Interviewer: The target is a fasciclin domain-containing protein from an unclassified Polynucleobacter: MQLQNKVLKMSSSTYEHFEGCVLCGLIDTAISSGIFKIWTKLIKKSEWFQLLDNGGFFTLFIPTDAAFSRVPPEYLQALESNPEELNDFIDHFIVPEFASTKVHNSHYSSIAGDDLLIESNLSGPSVNRVSIKIENIIATNGMIHAVDSIDIFNTKKN

The starting binder is a nanobody: QVQLVESGGGLVQPGGSLRLSCVDSRSIEDYAKMNWYRQAPGKERELVAALARSGQPAYADSVKGRFTISRDNAKNTVYLQMRDLKPEDTAVYYCNLKRPGSRGRLPWGQGTQVTVSS

Where do they meet?

Designer: The target offers an acidic patch around E47, D88 and D91, nonpolar side chains such as W48 and L51, and loops around N54, P96 and I111. The nanobody faces them with its three CDR loops and some framework residues, numbered sequentially rather than by an antibody scheme. Every structure and binding effect here is a computed, presumably reasonable guess, not a measurement.

Interviewer: Each trial edits the baseline, the best binder so far. Is Y59→F likely to harm binding?

Designer: No, it is likely neutral. In CDR2, Y59 only grazes the target's Q50, L51 and N54. Phenylalanine does the same and also brushes target G55, so the hydroxyl seems dispensable. The baseline keeps Y59.

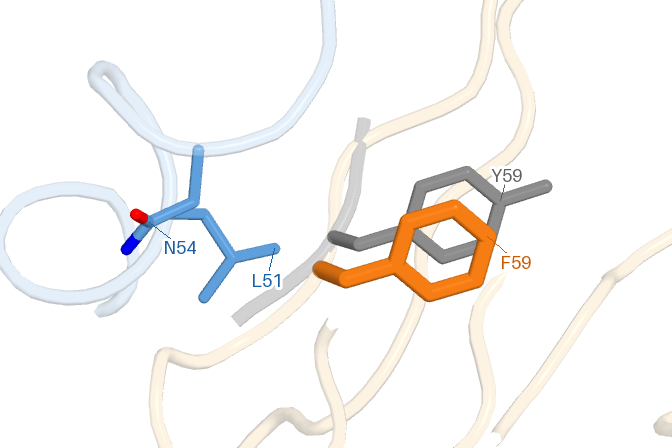
Y59→F beside target L51 and N54, with the old side chain gray, the new one orange and target residues blue. Only one of the repeated predictions is pictured each time, with dashes for its possible hydrogen bonds; some don't hold up in repeat predictions, and the text doesn't count them.

Interviewer: Is A58→G likely to make the binder stickier?

Designer: No, likely far less sticky. A58 in CDR2 rests against the target's W48 and L51, and with glycine no reliable arrangement of the complex emerges. Removing the methyl may both weaken a hydrophobic contact and loosen the backbone.

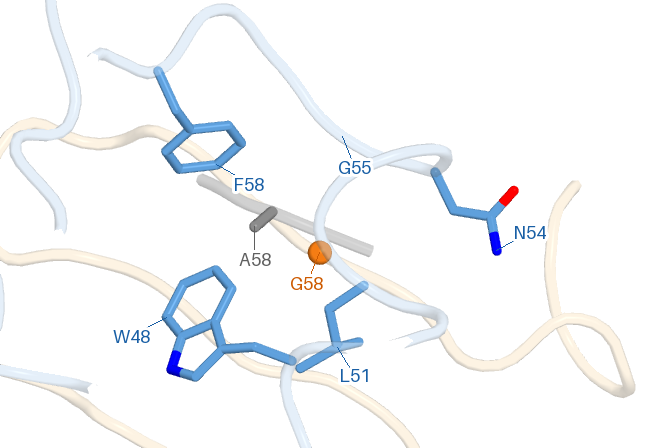
A58→G with target W48, L51, N54, G55 and F58.

Interviewer: True or false: A52→L would favor binding over the baseline.

Designer: False; it is predicted to disfavor binding strongly. A52 in CDR2 lies against the target's P96, while the leucine variant cannot be placed with confidence. The larger side chain probably has no room.

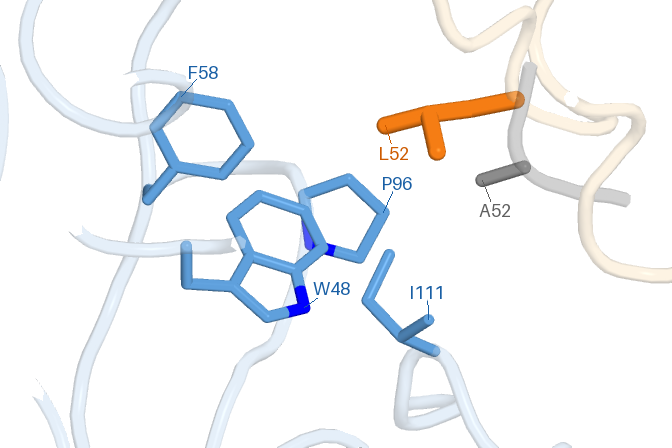
A52→L with target W48, F58, P96 and I111.

Interviewer: Is K33→I likely to be harmful?

Designer: No, likely neutral. K33 in CDR1 forms salt bridges with the target's E47 and D91 and leans on its W48 and I111. Isoleucine keeps only the nonpolar contacts. Binder Q56 lets go of target F57 and P96, but binder L47 reaches target W48. Hydrophobic packing may offset the losses. K33 stays.

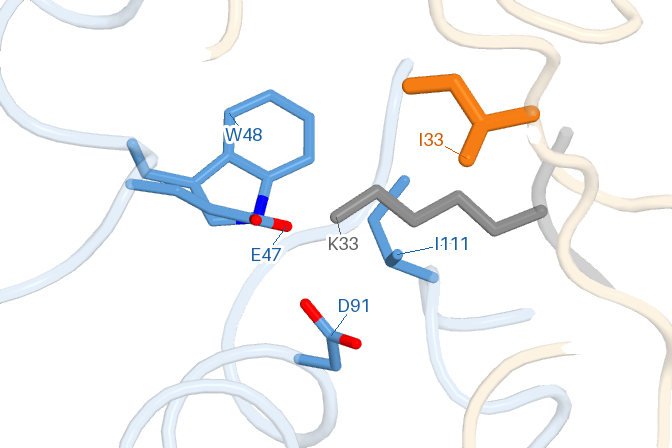
K33→I among target E47, W48, D91 and I111.

Interviewer: Should we expect a stickier binder from A32→S?

Designer: Yes, likely stickier. A32 in CDR1 touches the target's A112, whereas serine hydrogen-bonds to the backbone of target I111. Binder S54, Q56 and G104 also gain contacts, though R105 loses its salt bridge to target D88. A small hydroxyl seems to suit this exposed backbone, and S32 joins the baseline.

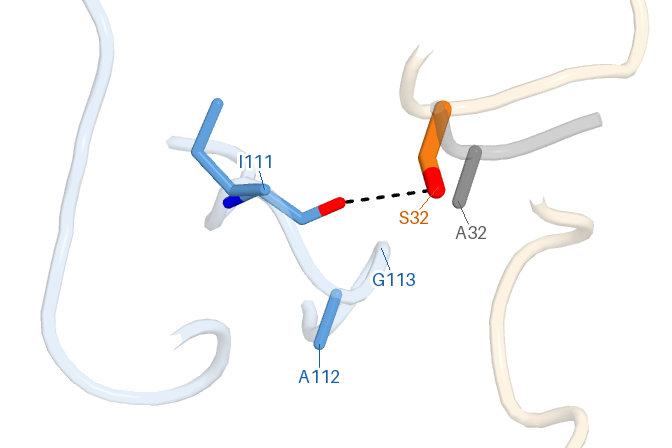
A32→S beside target I111, A112 and G113.

Interviewer: True or false: S32→D would favor binding.

Designer: False; predicted binding is far worse. Aspartate trades the hydrogen bond to target I111 for contact with target G113, and backbone bonds from binder Y59 and G104 disappear. A carboxylate cannot donate a hydrogen bond as serine does, and its charge may be unwelcome near an acidic surface.

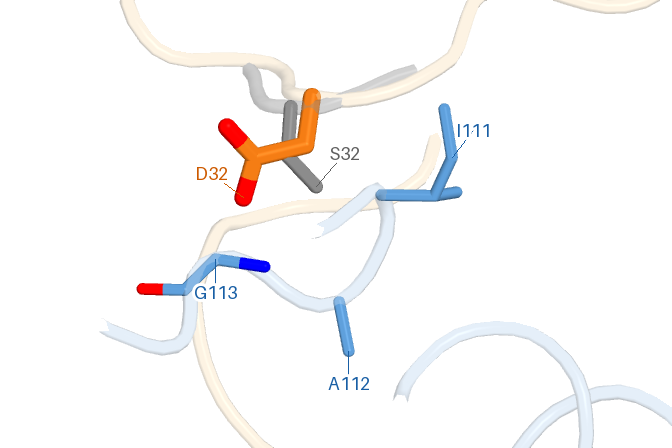
S32→D beside target I111, A112 and G113.

Interviewer: Is K98→P likely to hurt binding?

Designer: Yes, likely very harmful. K98 in CDR3 pairs with the target's D88 and D91, while proline holds no consistent contact. Binder K33 also loses target E47 and W48. Proline removes the charge and constrains the backbone, and either could contribute.

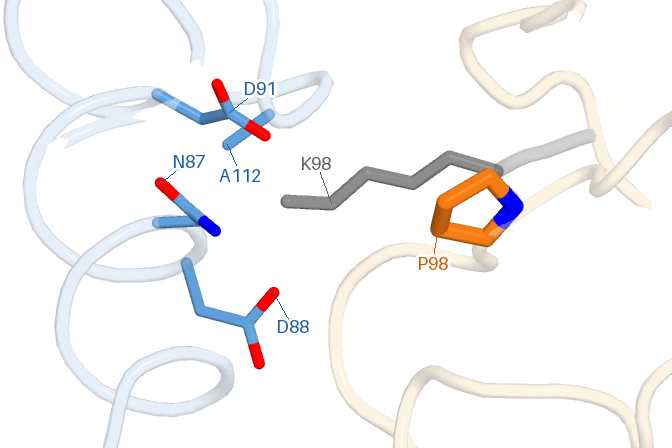
K98→P with target N87, D88, D91 and A112.

Interviewer: Is K98→R likely to make it stickier?

Designer: Yes, likely stickier. Arginine preserves the salt bridges to the target's D88 and D91 and adds packing against its D91 and A112. Binder R103 and R105 gain salt bridges to target E85 and D91, respectively, although binder S54 and G104 lose hydrogen bonds. The broad, flat guanidinium group probably fits the acidic patch better. R98 is carried forward.

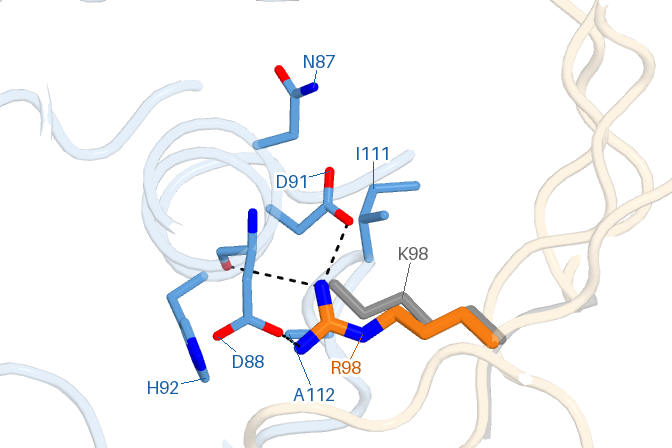
K98→R with target N87, D88, D91, H92, I111 and A112.

Interviewer: True or false: A52→G would improve on the baseline.

Designer: False; it is expected to weaken binding greatly. Glycine gives up alanine's contact with the target's P96 and only skims its I111. Binder K33, Q56 and K64 lose some packing, despite new contacts for K33 and R105. Taken with leucine, this suggests a space sized for a methyl group.

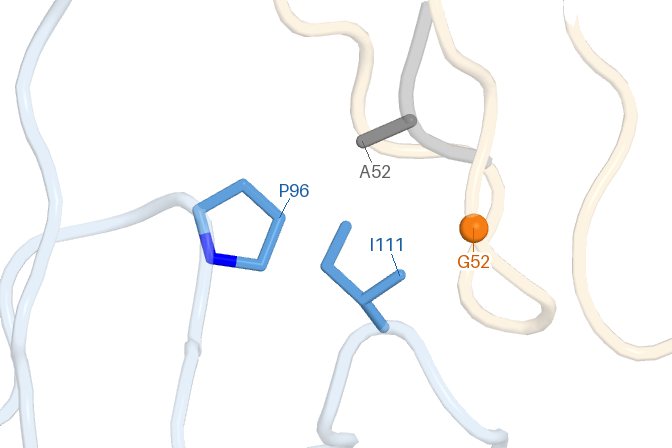
A52→G near target P96 and I111.

Interviewer: Is K33→Y likely to be harmful?

Designer: Yes, likely severely so. Tyrosine keeps the target's W48 and I111 and reaches its P96, but the salt bridges vanish and the binder shifts, costing its L47 and Q56 contacts. Isoleucine also lacks the charge yet is tolerated on an earlier baseline, so the ring's bulk is the likelier cause.

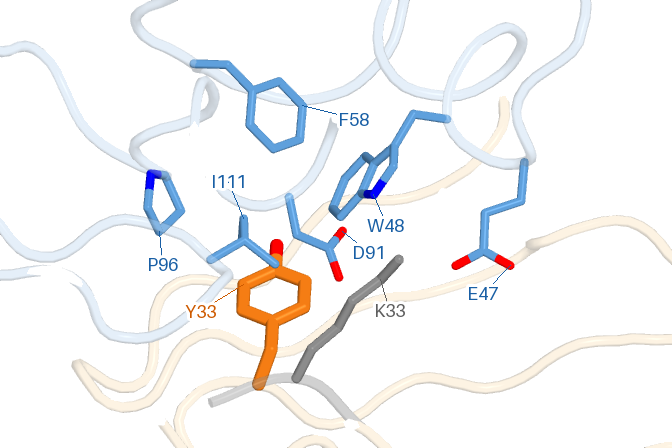
K33→Y among target E47, W48, F58, D91, P96 and I111.

Interviewer: Would S32→F be expected to make the binder stickier?

Designer: No, binding is likely unchanged. The hydrogen bond to target I111 goes, but the ring settles against target S109 and G113, and binder S54 regains its bond to the backbone of target P96. The exchange appears about even, and S32 stays.

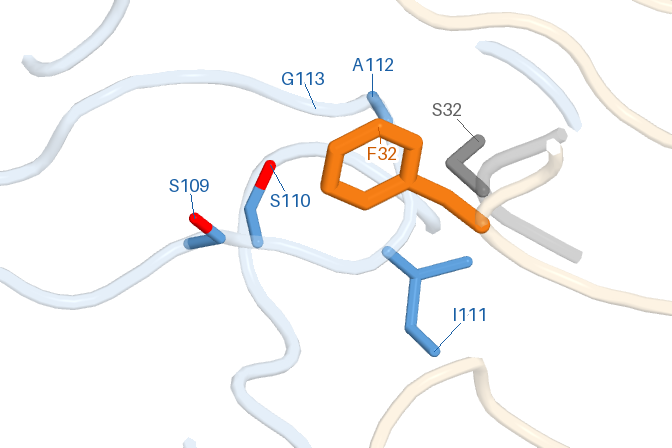
S32→F along target S109 through G113.

Interviewer: True or false: P100→V would favor binding.

Designer: False; it is predicted to disfavor binding. P100 in CDR3 hardly reaches the target's A112 and G113. Valine meets that glycine more fully, but binder R103 loses its backbone hydrogen bond to target D88. Proline may matter mainly for shaping the loop.

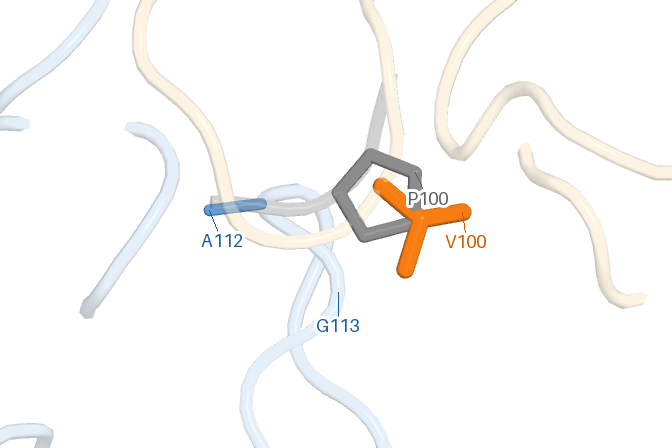
P100→V beside target A112 and G113.

Interviewer: Is S32→G likely to damage binding?

Designer: Yes, likely by a wide margin. Serine's hydroxyl, which bonds to target I111, is gone, and no dependable complex is predicted. Since alanine and phenylalanine manage without that bond, added flexibility or the absence of any side chain is a more plausible reason.

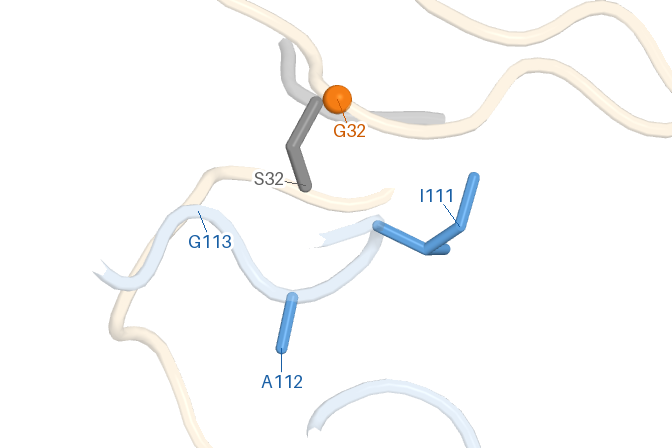
S32→G beside target I111, A112 and G113.

Interviewer: Is the binder likely to be stickier with S54→N?

Designer: Yes, likely stickier. In this baseline, S54 of CDR2 merely brushes the target's P96. Asparagine lies against that proline and hydrogen-bonds to its backbone, presumably thanks to its longer reach. Binder R103 loses its bonds to target E85 and D88, and binder Q56 some packing, yet the edit enters the baseline.

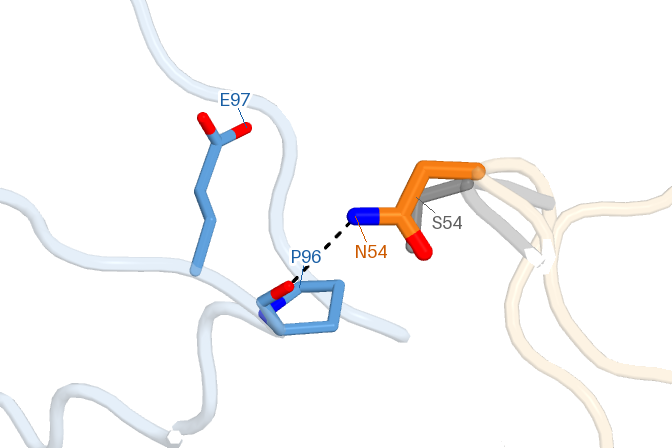
S54→N next to target P96 and E97.

Interviewer: True or false: the binder edit N54→F would favor binding.

Designer: False; modelled binding is weaker. The ring leaves target P96 for target S109 and cannot supply the amide's hydrogen bond. Binder A52 also loses that proline, and binder Y59 and D61 lose bonds to the target's own N54. New contacts from binder S32, A58 and K64 apparently do not compensate.

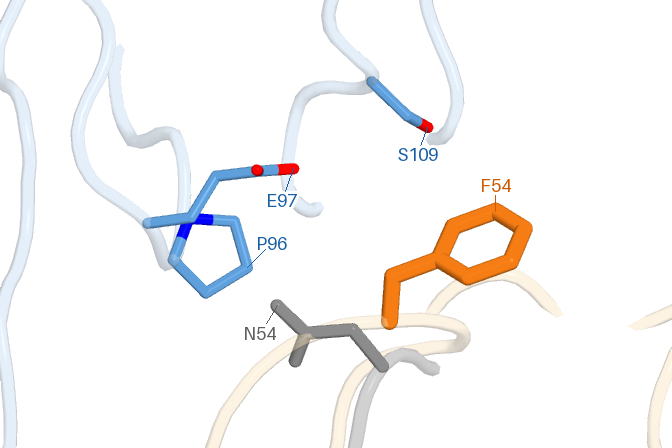
Binder N54→F with target P96, E97 and S109.

Interviewer: Is Q56→N likely to be harmful?

Designer: No, likely neutral. Q56 in CDR2 touches the target's G56 and P96 and bonds to the backbone of its F57. The shorter asparagine bonds to the backbone at each of these and also meets target F58. The contacts don't explain why this richer network brings no predicted gain. Q56 stays.

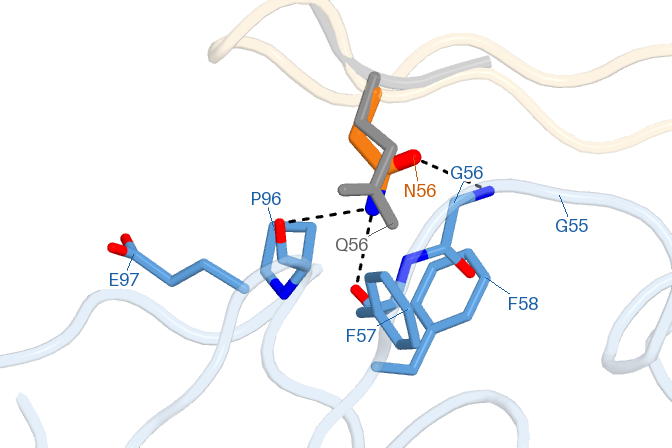
Q56→N with target G55, G56, F57, F58, P96 and E97.

Interviewer: Is R105→V likely to make the binder stickier?

Designer: No, likely unchanged. R105 in CDR3 forms salt bridges with the target's E47, D88 and D91, whereas valine has no lasting contact. The contacts alone don't account for the tie; perhaps these bridges barely repay the cost of shedding water. The baseline keeps R105.

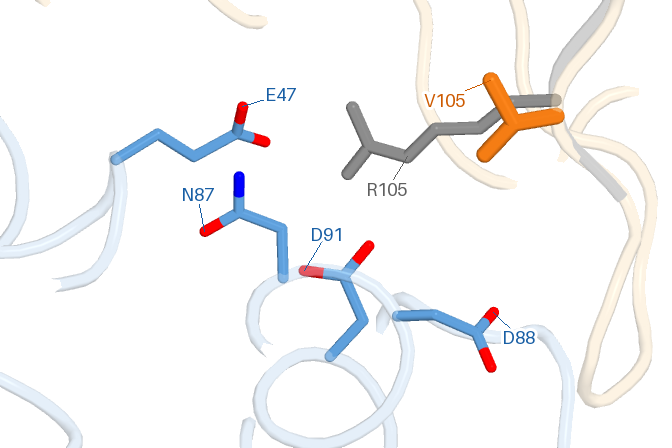
R105→V with target E47, N87, D88 and D91.

Interviewer: Which design is best overall?

Designer: The one carrying A32→S/S54→N/K98→R. Its modelled interface is confident, and it is predicted to bind far better than the start: QVQLVESGGGLVQPGGSLRLSCVDSRSIEDYSKMNWYRQAPGKERELVAALARNGQPAYADSVKGRFTISRDNAKNTVYLQMRDLKPEDTAVYYCNLRRPGSRGRLPWGQGTQVTVSS

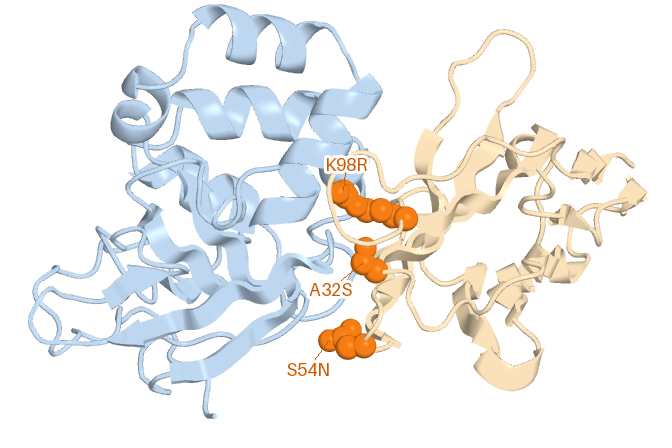
The whole final complex, with the target pale blue, the binder pale orange and the side chains from A32→S/S54→N/K98→R as orange spheres.

Interviewer: What does this target want from a binder?

Designer: The predictions favor arginine at binder position 98, combining charge and packing at the target's D88, D91 and A112. They also favor hydrogen-bond donors that reach exposed loop backbone: serine at binder 32 for target I111, and asparagine at binder 54 for target P96. Alanine is preferred at binder 52, against target P96, and at binder 58, against target L51, while proline does better than valine at binder 100.

Binder position 33 accepts lysine or isoleucine against target W48 and I111. The binder's Y37 and L47 meet target E47, and its D61 and K64 meet target N54, though no trial tests them. There is latitude in the binder for phenylalanine at 32 or 59, asparagine at 56 and valine at 105, so a contact gained or lost need not change predicted binding.

The predictions argue against glycine at binder 32, 52 or 58, aspartate at 32 and proline at 98. They also disfavor the bulk of tyrosine at 33, leucine at 52 and, less sharply, phenylalanine at 54.